Engineer: The target is an HTH cro/C1-type domain-containing protein from Bacillales: MGKIKSNLHILMGEKKIRSINQLSKDTGISRPTLTRIYNDQSDRIEFETIYKLCNFFECSIGELFTIVEDDQE

The starting nanobody is: QVQLVESGGGLVQAGGSLRLSCAASRRIDFAIVMAWFRQAPGKEREFVAKITWYYGTTTYGDSVKGRFTISRDNAEYLVYLQMDSLKPEDTAVYYCAAKTINYPARGDTDYGYWGQGTQVTVSS

Predicted starting complex, target first:
């Protein structure tokens, strides 16, 4: 079964954004929302949040989120 | 399905100005970056300028910084390139390009949509 994981940590590193607080200031997205995305703890995300992040990082939704397999045998 | 159409190219004397326009054929709800590139005969395609759609963040190539300005008109789904202090070295075919939320792109050359180009010629 696949699980959706965010690449927010990778994108922040590439753009040299060093904290969730800074990303929140730069994007206008709340710190709790960004923290949940960063830690893969979001159950749902507003479409506007996805669009803001893709715009800020100049990436597609597939670069922002990936499906990974969490099944290990 | 997104088609990009450039206009505003032409012949201009050195030191002059031109404004290029790029129109998208469909709503831009899914566009995230619009950009201008140029290519002179015998040279590789060169990045000129880009603008992000939501935040309006602009970036310029080193050779045009301070002379060119990219802007957008949300109501008309238009992107402009204002070119001032033109030099003969600016002579090229100028292309509009777009990146959307649905298509992955890495680097400046991974734009999913391209216009056919408009010729700009700067005479000395």
């Amino acid at each position: 079964m696949g699980k959706i994981k965010s690449n927010l940590h990778i994108l922040m590193g590439e753009k040299k954004i060093r904290s969730i607080n800074q990303l929140s200031k730069d994007t206008g997205i709340s710190r709790p929302t960004l923290t949940r995305i960063y830690n893969d703890q979001s159950d749902r995300i507003e479409f506007e949040t996805i669009y803001k992040l893709c715009n800020f990082f100049e990436c597609s939704i597939g670069e922002l989120f990936t499906i990974v397999e969490d099944d290990q045998e | 399905q997104v088609q990009l159409v450039e206009s505003g190219g032409g012949l201009v004397q050195a030191g002059g100005s031109l404004r290029l326009s790029c129109a998208a054929s469909r709503r831009i709800d899914f566009a995230i970056v619009m950009a201008w590139f140029r290519q002179a005969p015998g040279k590789e395609r060169e990045f000129v300028a880009k603008i992000t759609w939501y935040y309006g963040t602009t970036t310029y190539g080193d050779s045009v910084k301070g002379r060119f300005t990219i802007s957008r008109d949300n109501a008309e789904y238009l992107v402009y390139l204002q070119m001032d202090s033109l030099k003969p070295e600016d002579t090229a075919v100028y292309y509009c390009a777009a990146k959307t939320i649905n298509y992955p792109a890495r680097g400046d050359t991974d734009y999913g949509y391209w216009g056919q180009g408009t010729q700009v010629t700067v005479s000395s």

Analyst: All structures and binding outcomes here are a model's predictions, not experimental measurements.

Engineer: Numbering each chain sequentially, the first round changes binder valine 33 to leucine and isoleucine 101 to methionine. What happens?

Analyst: Val33 in CDR1 rests against target Glu58. Ile101 in CDR3 meets target Ile50, Tyr51 and Cys54, with a backbone-to-backbone hydrogen bond to Ile61. The pair is expected to help and becomes the baseline. Both new residues keep the same partners, so contacts alone don't explain the gain.

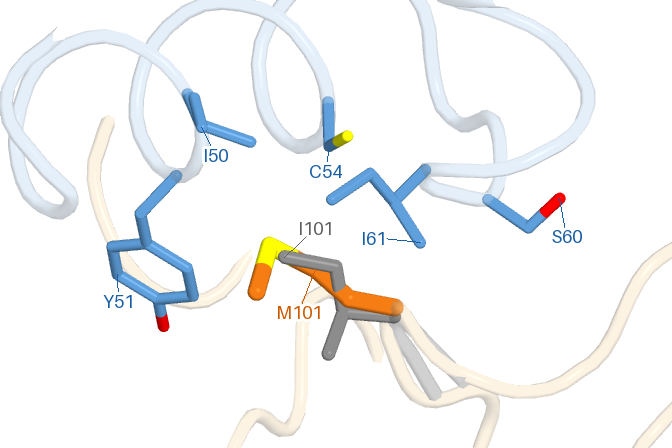
Isoleucine 101 to methionine, with the old side chain gray, the new one orange, and target Ile50, Tyr51, Cys54 and Ile61 blue. Here and below, any dashes link polar atoms that lie close in one sampled model; some don't hold up in repeat predictions, and the text doesn't count them.

Engineer: What about phenylalanine 30 to tyrosine with tyrosine 55 to valine?

Analyst: Phe30 in CDR1 grazes target Tyr51. Tyr55 in CDR2 lies against target Thr27, Lys52, Asn55 and Phe56, and hydrogen-bonds to the Thr27 backbone. This variant is far less likely to bind, by the model, and has no reliable placement. Losing the well-connected ring is the likelier cause, though neither substitution is isolated.

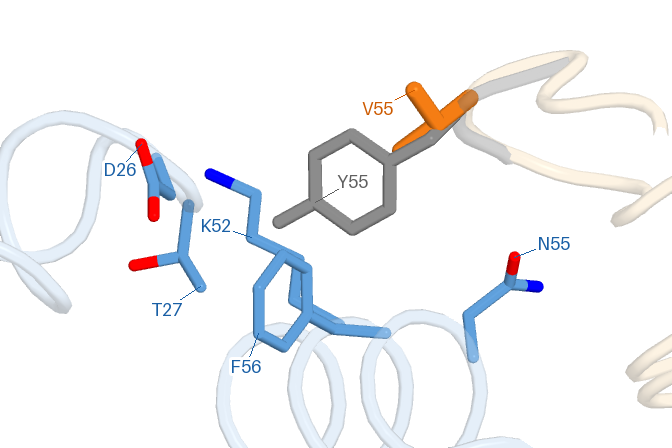
Tyrosine 55 to valine, overlaid on the earlier pose near target Thr27, Lys52, Asn55 and Phe56.

Engineer: And alanine 31 to serine with threonine 100 to isoleucine?

Analyst: The Ala31 backbone in CDR1 hydrogen-bonds to target Tyr51, while Thr100 in CDR3 brushes target Ser60. The combination is predicted to be strongly deleterious. No dependable complex emerges, and those modest contacts don't reveal why.

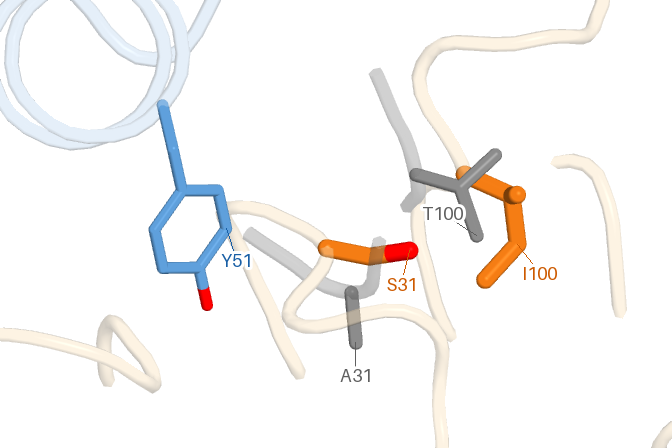
Alanine 31 to serine and threonine 100 to isoleucine, overlaid on the earlier pose with target Tyr51.

Engineer: How does tyrosine 54 to serine fare?

Analyst: Tyr54 in CDR2 lies along target Tyr51, Lys52 and Asn55, its backbone hydrogen-bonding to Asn55. The substitution is expected to hurt badly, leaving the binder's position uncertain. Serine could still offer the backbone bond, so the ring's broad contact with the helix is probably what matters.

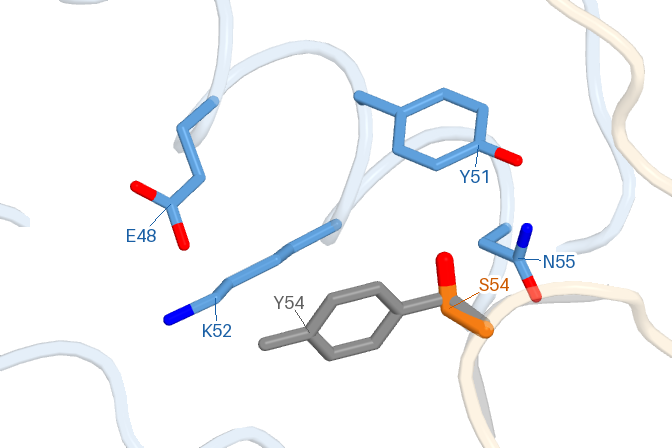
Tyrosine 54 to serine, overlaid on the earlier pose beside target Tyr51, Lys52 and Asn55.

Engineer: And tyrosine 55 to isoleucine alone?

Analyst: Tyr55 spans target Thr27, Lys52, Asn55 and Phe56. With isoleucine, binding is much less likely, by the model, which settles on no clear arrangement. Hydrophobicity alone seems insufficient: a short, branched chain lacks tyrosine's flat face, reach and hydroxyl.

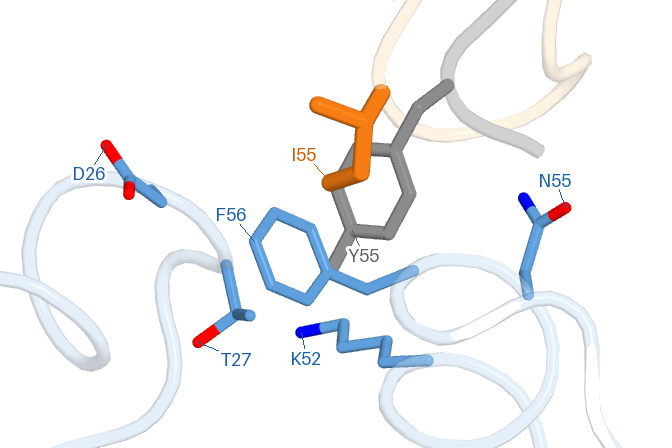
Tyrosine 55 to isoleucine, with target Thr27, Lys52, Asn55 and Phe56.

Engineer: What of tyrosine 55 to phenylalanine with methionine 101 to isoleucine?

Analyst: Tyr55 bonds to the target's Thr27 backbone, and Met101 covers target Ile50, Tyr51 and Cys54. This round is predicted to be deleterious. Phe55 keeps the ring contacts but loses the hydrogen bond, while Ile101 trades packing against target Ile50 for Ile61. Binder Tyr54 gains target Glu48, and binder Ile32 loses target Tyr51. The ring may preserve the pose, with the cost coming from the missing hydroxyl, the reversal at 101, or both.

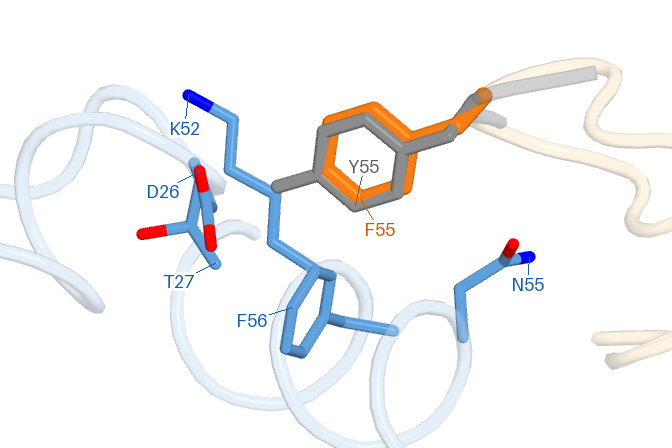
Tyrosine 55 to phenylalanine, with target Thr27, Lys52, Asn55 and Phe56.

Engineer: Next comes tryptophan 53 to serine with methionine 101 to valine.

Analyst: Trp53 in CDR2 bonds through its backbone to target Asn55, and Met101 sits on target Ile50, Tyr51 and Cys54. Together the substitutions are expected to hurt. Ser53 loses that bond, although binder Tyr55 gains one to Asn55. Val101 touches target Cys54 and Ile61 and keeps its backbone bond, but seems too short for Ile50 and Tyr51. Either loss could matter.

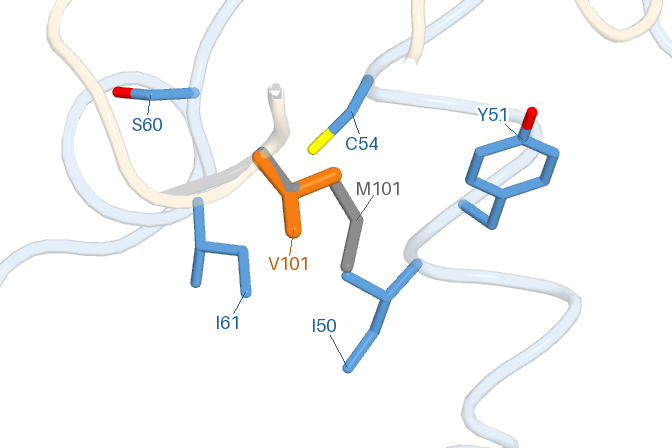
Methionine 101 to valine, with target Ile50, Tyr51, Cys54 and Ile61.

Engineer: What about alanine 31 to proline with tyrosine 55 to histidine?

Analyst: Ala31 hydrogen-bonds to target Tyr51, and Tyr55 to target Thr27. The model makes this variant far less likely to bind and cannot place it with confidence. Proline may distort the loop, and histidine's smaller, more polar ring may fill the tyrosine site poorly.

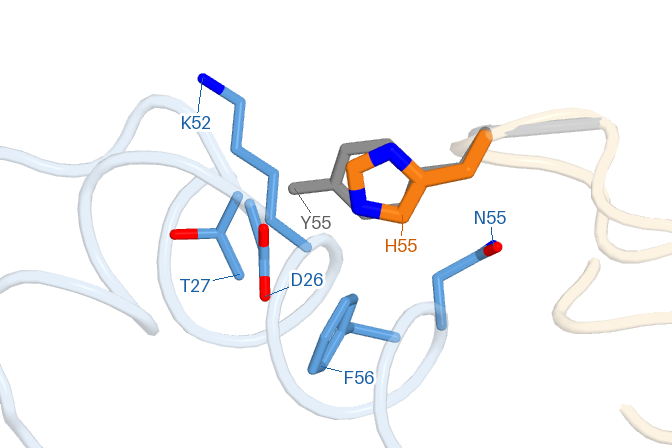
Tyrosine 55 to histidine, overlaid on the earlier pose near target Thr27, Lys52, Asn55 and Phe56.

Engineer: And threonine 52 to glutamine?

Analyst: In the baseline, Thr52 in CDR2 hydrogen-bonds to target Asn55 and touches Glu58. Glutamine is predicted to be beneficial and is carried forward. It exchanges the Asn55 bond for bonds to target Glu58 and the Phe56 backbone. Its longer amide side chain probably reaches partners that threonine cannot.

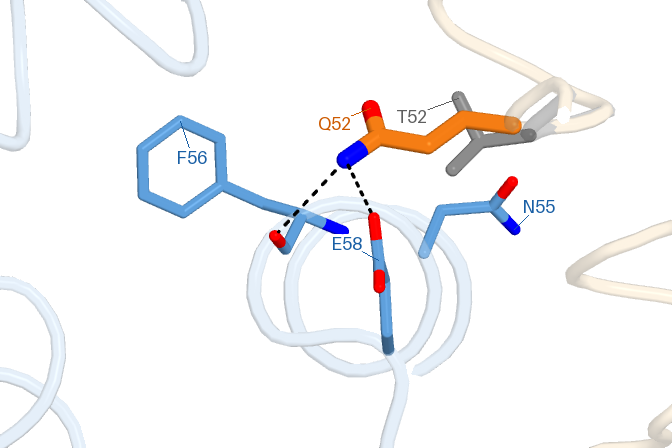
Threonine 52 to glutamine, with target Asn55, Phe56 and Glu58.

Engineer: How about leucine 33 to glutamine with threonine 100 to phenylalanine?

Analyst: Leu33 leans on target Glu58, and Thr100 skims target Ser60. The pair is expected to hurt severely, and no trustworthy pose results. Both variants with a larger hydrophobic residue at 100 fare badly, hinting at a constraint on loop shape, but each carries another substitution.

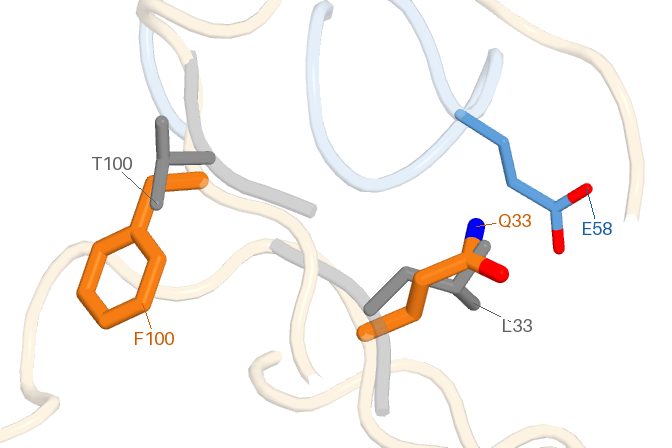
Leucine 33 to glutamine and threonine 100 to phenylalanine, with target Glu58.

Engineer: What follows from alanine 31 to leucine with alanine 105 to arginine?

Analyst: Ala31 has its backbone bond to target Tyr51, while Ala105 in CDR3 hardly reaches target Glu63. This design is more likely to bind, by the model, and becomes the baseline. Leu31 keeps the bond. Arg105 forms a salt bridge with target Glu14, lies against Glu58, Cys59 and Glu63, and bonds to Glu63 through its backbone. Binder Arg106 loses its Glu63 salt bridge, and binder Ile32 leaves target Cys59. A long cation plausibly suits this acidic patch, but Leu31 may contribute.

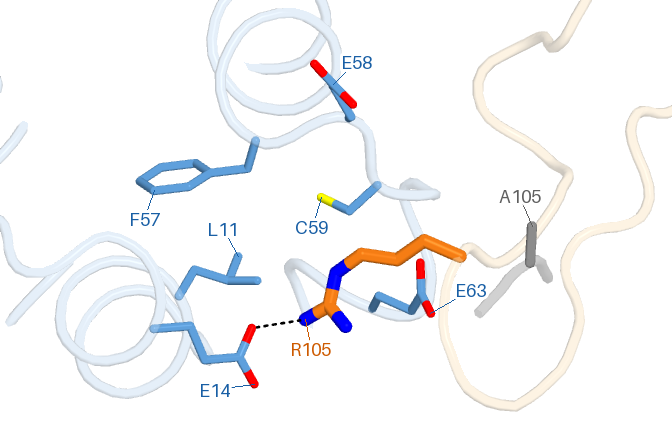
Alanine 105 to arginine, with target Glu14, Glu58, Cys59 and Glu63.

Engineer: Then leucine 33 to phenylalanine with arginine 106 to serine?

Analyst: Leu33 contacts target Glu58, and Arg106 in CDR3 now only grazes target Glu63. The predicted effect is deleterious. Those contacts persist, but binder Ile32 loses target Tyr51, Cys54 and Asn55. The bulkier ring may lift its neighbour off the helix, outweighing new contacts from Leu31 to target Asn55 and Met101 to target Ile61.

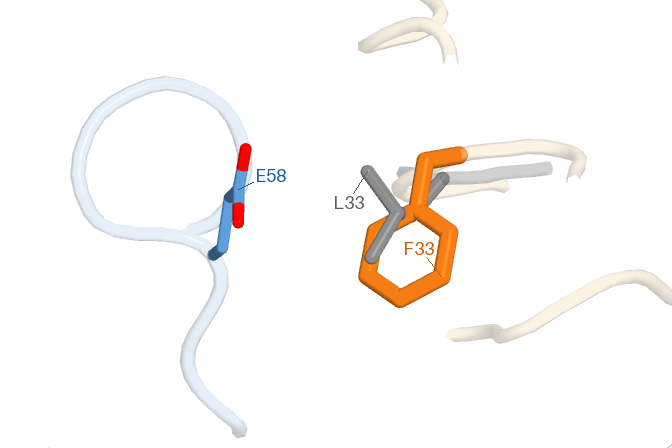
Leucine 33 to phenylalanine, with target Glu58.

Engineer: What about phenylalanine 30 to valine with arginine 105 to glutamine?

Analyst: Phe30 brushes target Tyr51, and Arg105 pairs with target Glu14 across the acidic patch. The round is predicted to be neutral, so the baseline stays. Val30 remains peripheral, Gln105 only skims target Ser60 and Glu63, and binder Ile32 regains target Cys59. Arginine's contacts may matter less than they appear to, or other changes may compensate.

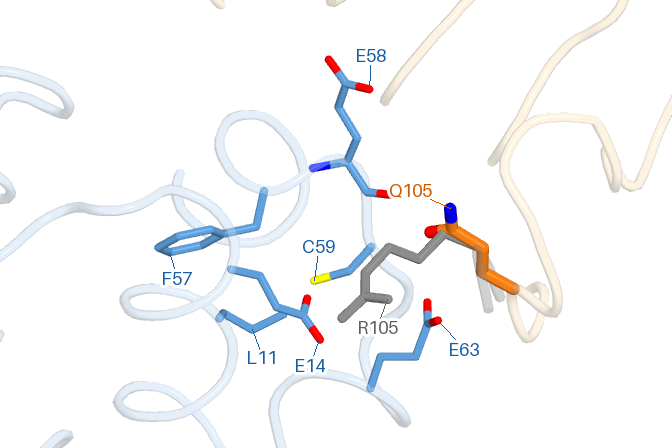
Arginine 105 to glutamine, with target Glu14, Glu58, Cys59 and Glu63.

Engineer: And leucine 31 to valine with glutamine 52 to leucine?

Analyst: Leu31 bonds to target Tyr51, and Gln52 to target Phe56 and Glu58. By the model, binding becomes less likely. Val31 keeps its backbone bond, and binder Ile32 gains a bond to target Asn55 and contact with Cys59. Leu52 still touches target Glu58, but its nonpolar side chain cannot hydrogen-bond, which is the likelier cost.

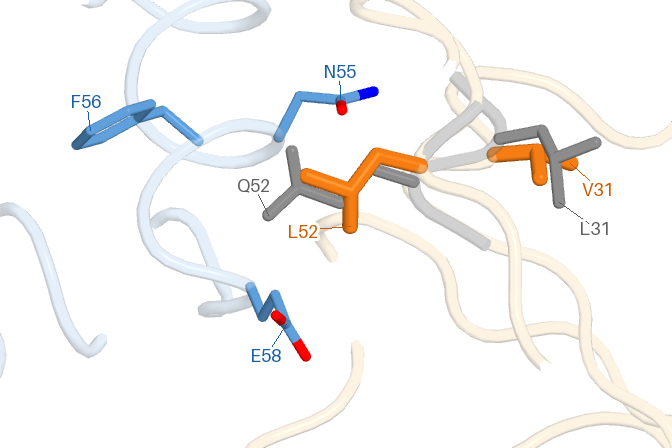
Glutamine 52 to leucine and leucine 31 to valine, with target Asn55, Phe56 and Glu58.

Engineer: What does lysine 50 to histidine do?

Analyst: Lys50 in CDR2 forms a salt bridge with target Glu58. Histidine is expected to make little difference, and lysine stays. His50 touches and hydrogen-bonds to Glu58, suggesting that a polar partner can stand in for a full charge.

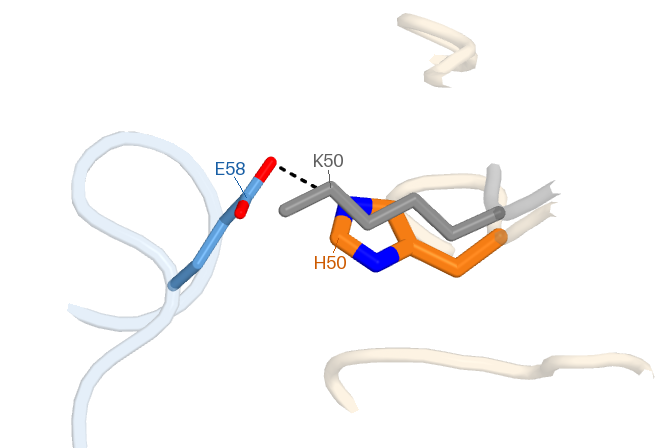
Lysine 50 to histidine, with target Glu58.

Engineer: And glutamine 52 to lysine with arginine 106 to tyrosine?

Analyst: Gln52 bonds to target Phe56 and Glu58, while Arg106 lightly touches target Glu63. These substitutions are predicted to be highly deleterious. Tyr106 stays marginal. The binder's new Lys52 keeps the Phe56 bond, loses the Glu58 bond and comes close to target Lys15, so charge repulsion is a plausible cause.

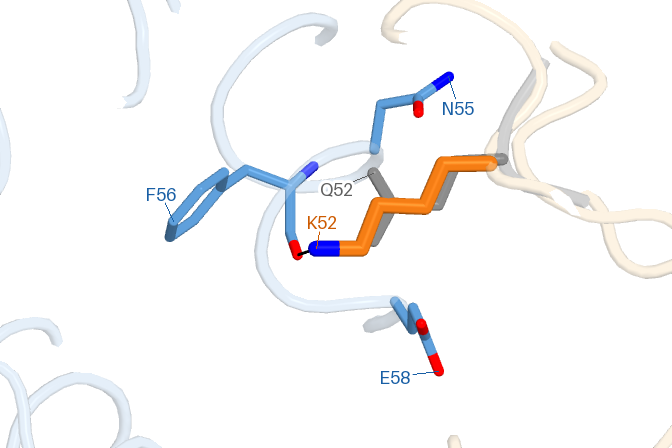
Glutamine 52 to lysine, with target Asn55, Phe56 and Glu58.

Engineer: How about tyrosine 54 to leucine with tyrosine 55 to threonine?

Analyst: Between them, the rings cover target Thr27, Tyr51, Lys52, Asn55 and Phe56. Replacing both is expected to hurt greatly, and the model finds no convincing complex. This fits a need for aromatic surfaces here, although the separate effects are unknown.

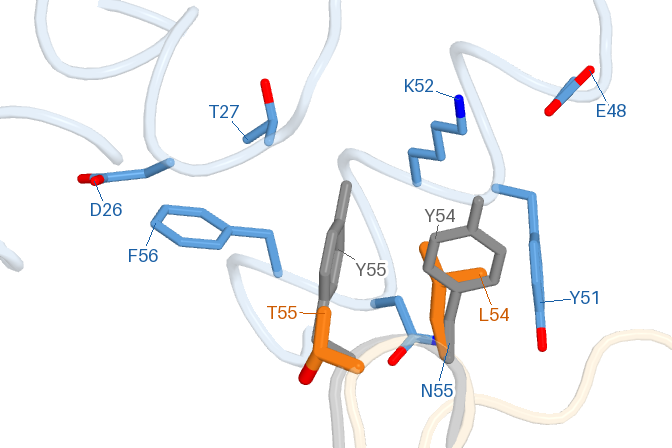
Tyrosine 54 to leucine and tyrosine 55 to threonine, overlaid on the earlier pose with target Thr27, Tyr51, Lys52, Asn55 and Phe56.

Engineer: What about lysine 99 to arginine with asparagine 102 to phenylalanine?

Analyst: In CDR3, Lys99 has no consistent target contact, and Asn102 just brushes target Ser60. The pair is predicted to be beneficial and joins the baseline. Arg99 grazes target Glu58, while Phe102 settles against target Ile61. That added hydrophobic contact is the likelier explanation, though arginine may contribute.

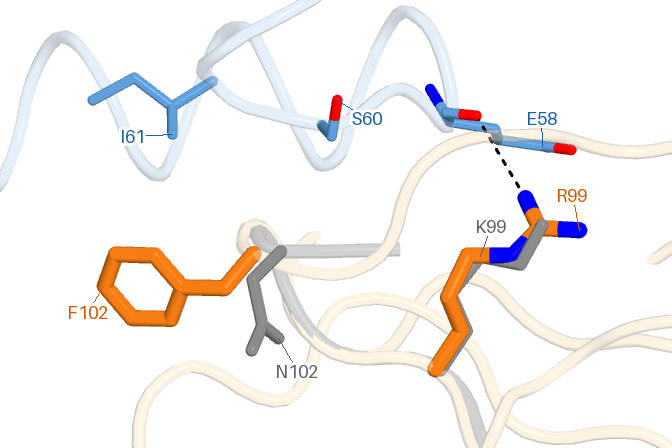
Asparagine 102 to phenylalanine and lysine 99 to arginine, with target Glu58, Ser60 and Ile61.

Engineer: Which design is best overall?

Analyst: The current baseline: QVQLVESGGGLVQAGGSLRLSCAASRRIDFLILMAWFRQAPGKEREFVAKIQWYYGTTTYGDSVKGRFTISRDNAEYLVYLQMDSLKPEDTAVYYCAARTMFYPRRGDTDYGYWGQGTQVTVSS

It carries Leu31, Leu33, Gln52, Arg99, Met101, Phe102 and Arg105. By the model, it is far more likely to bind than the starting nanobody, and its interface is predicted with confidence.

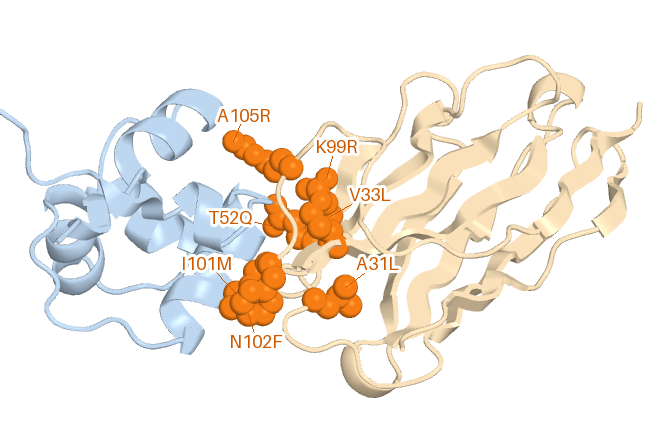
The whole final complex, with the target pale blue, the binder pale orange and side chains that differ from the start as orange spheres.

Engineer: What does this target want from a binder?

Analyst: The predictions favor tyrosines at binder positions 54 and 55, covering the target helix from Tyr51 to Phe56 and reaching Thr27. They also favor hydrophobic contact from binder Ile32, Met101 and Phe102 across target Ile50, Tyr51, Cys54 and Ile61, supported by backbone hydrogen bonds from binder positions 31, 53, 54 and 101.

Around target Glu58, they favor a neutral hydrogen-bonding glutamine at binder position 52, lysine or histidine at 50, and probably an aliphatic residue at 33. Binder Arg105 suits target Glu14 and Glu63 but appears dispensable.

The clearest thing to avoid is losing either aromatic ring at binder positions 54 and 55. On weaker evidence from paired substitutions, the predictions also disfavor lysine or leucine at 52, phenylalanine at 33, larger hydrophobic residues at 100 and shorter side chains at 101.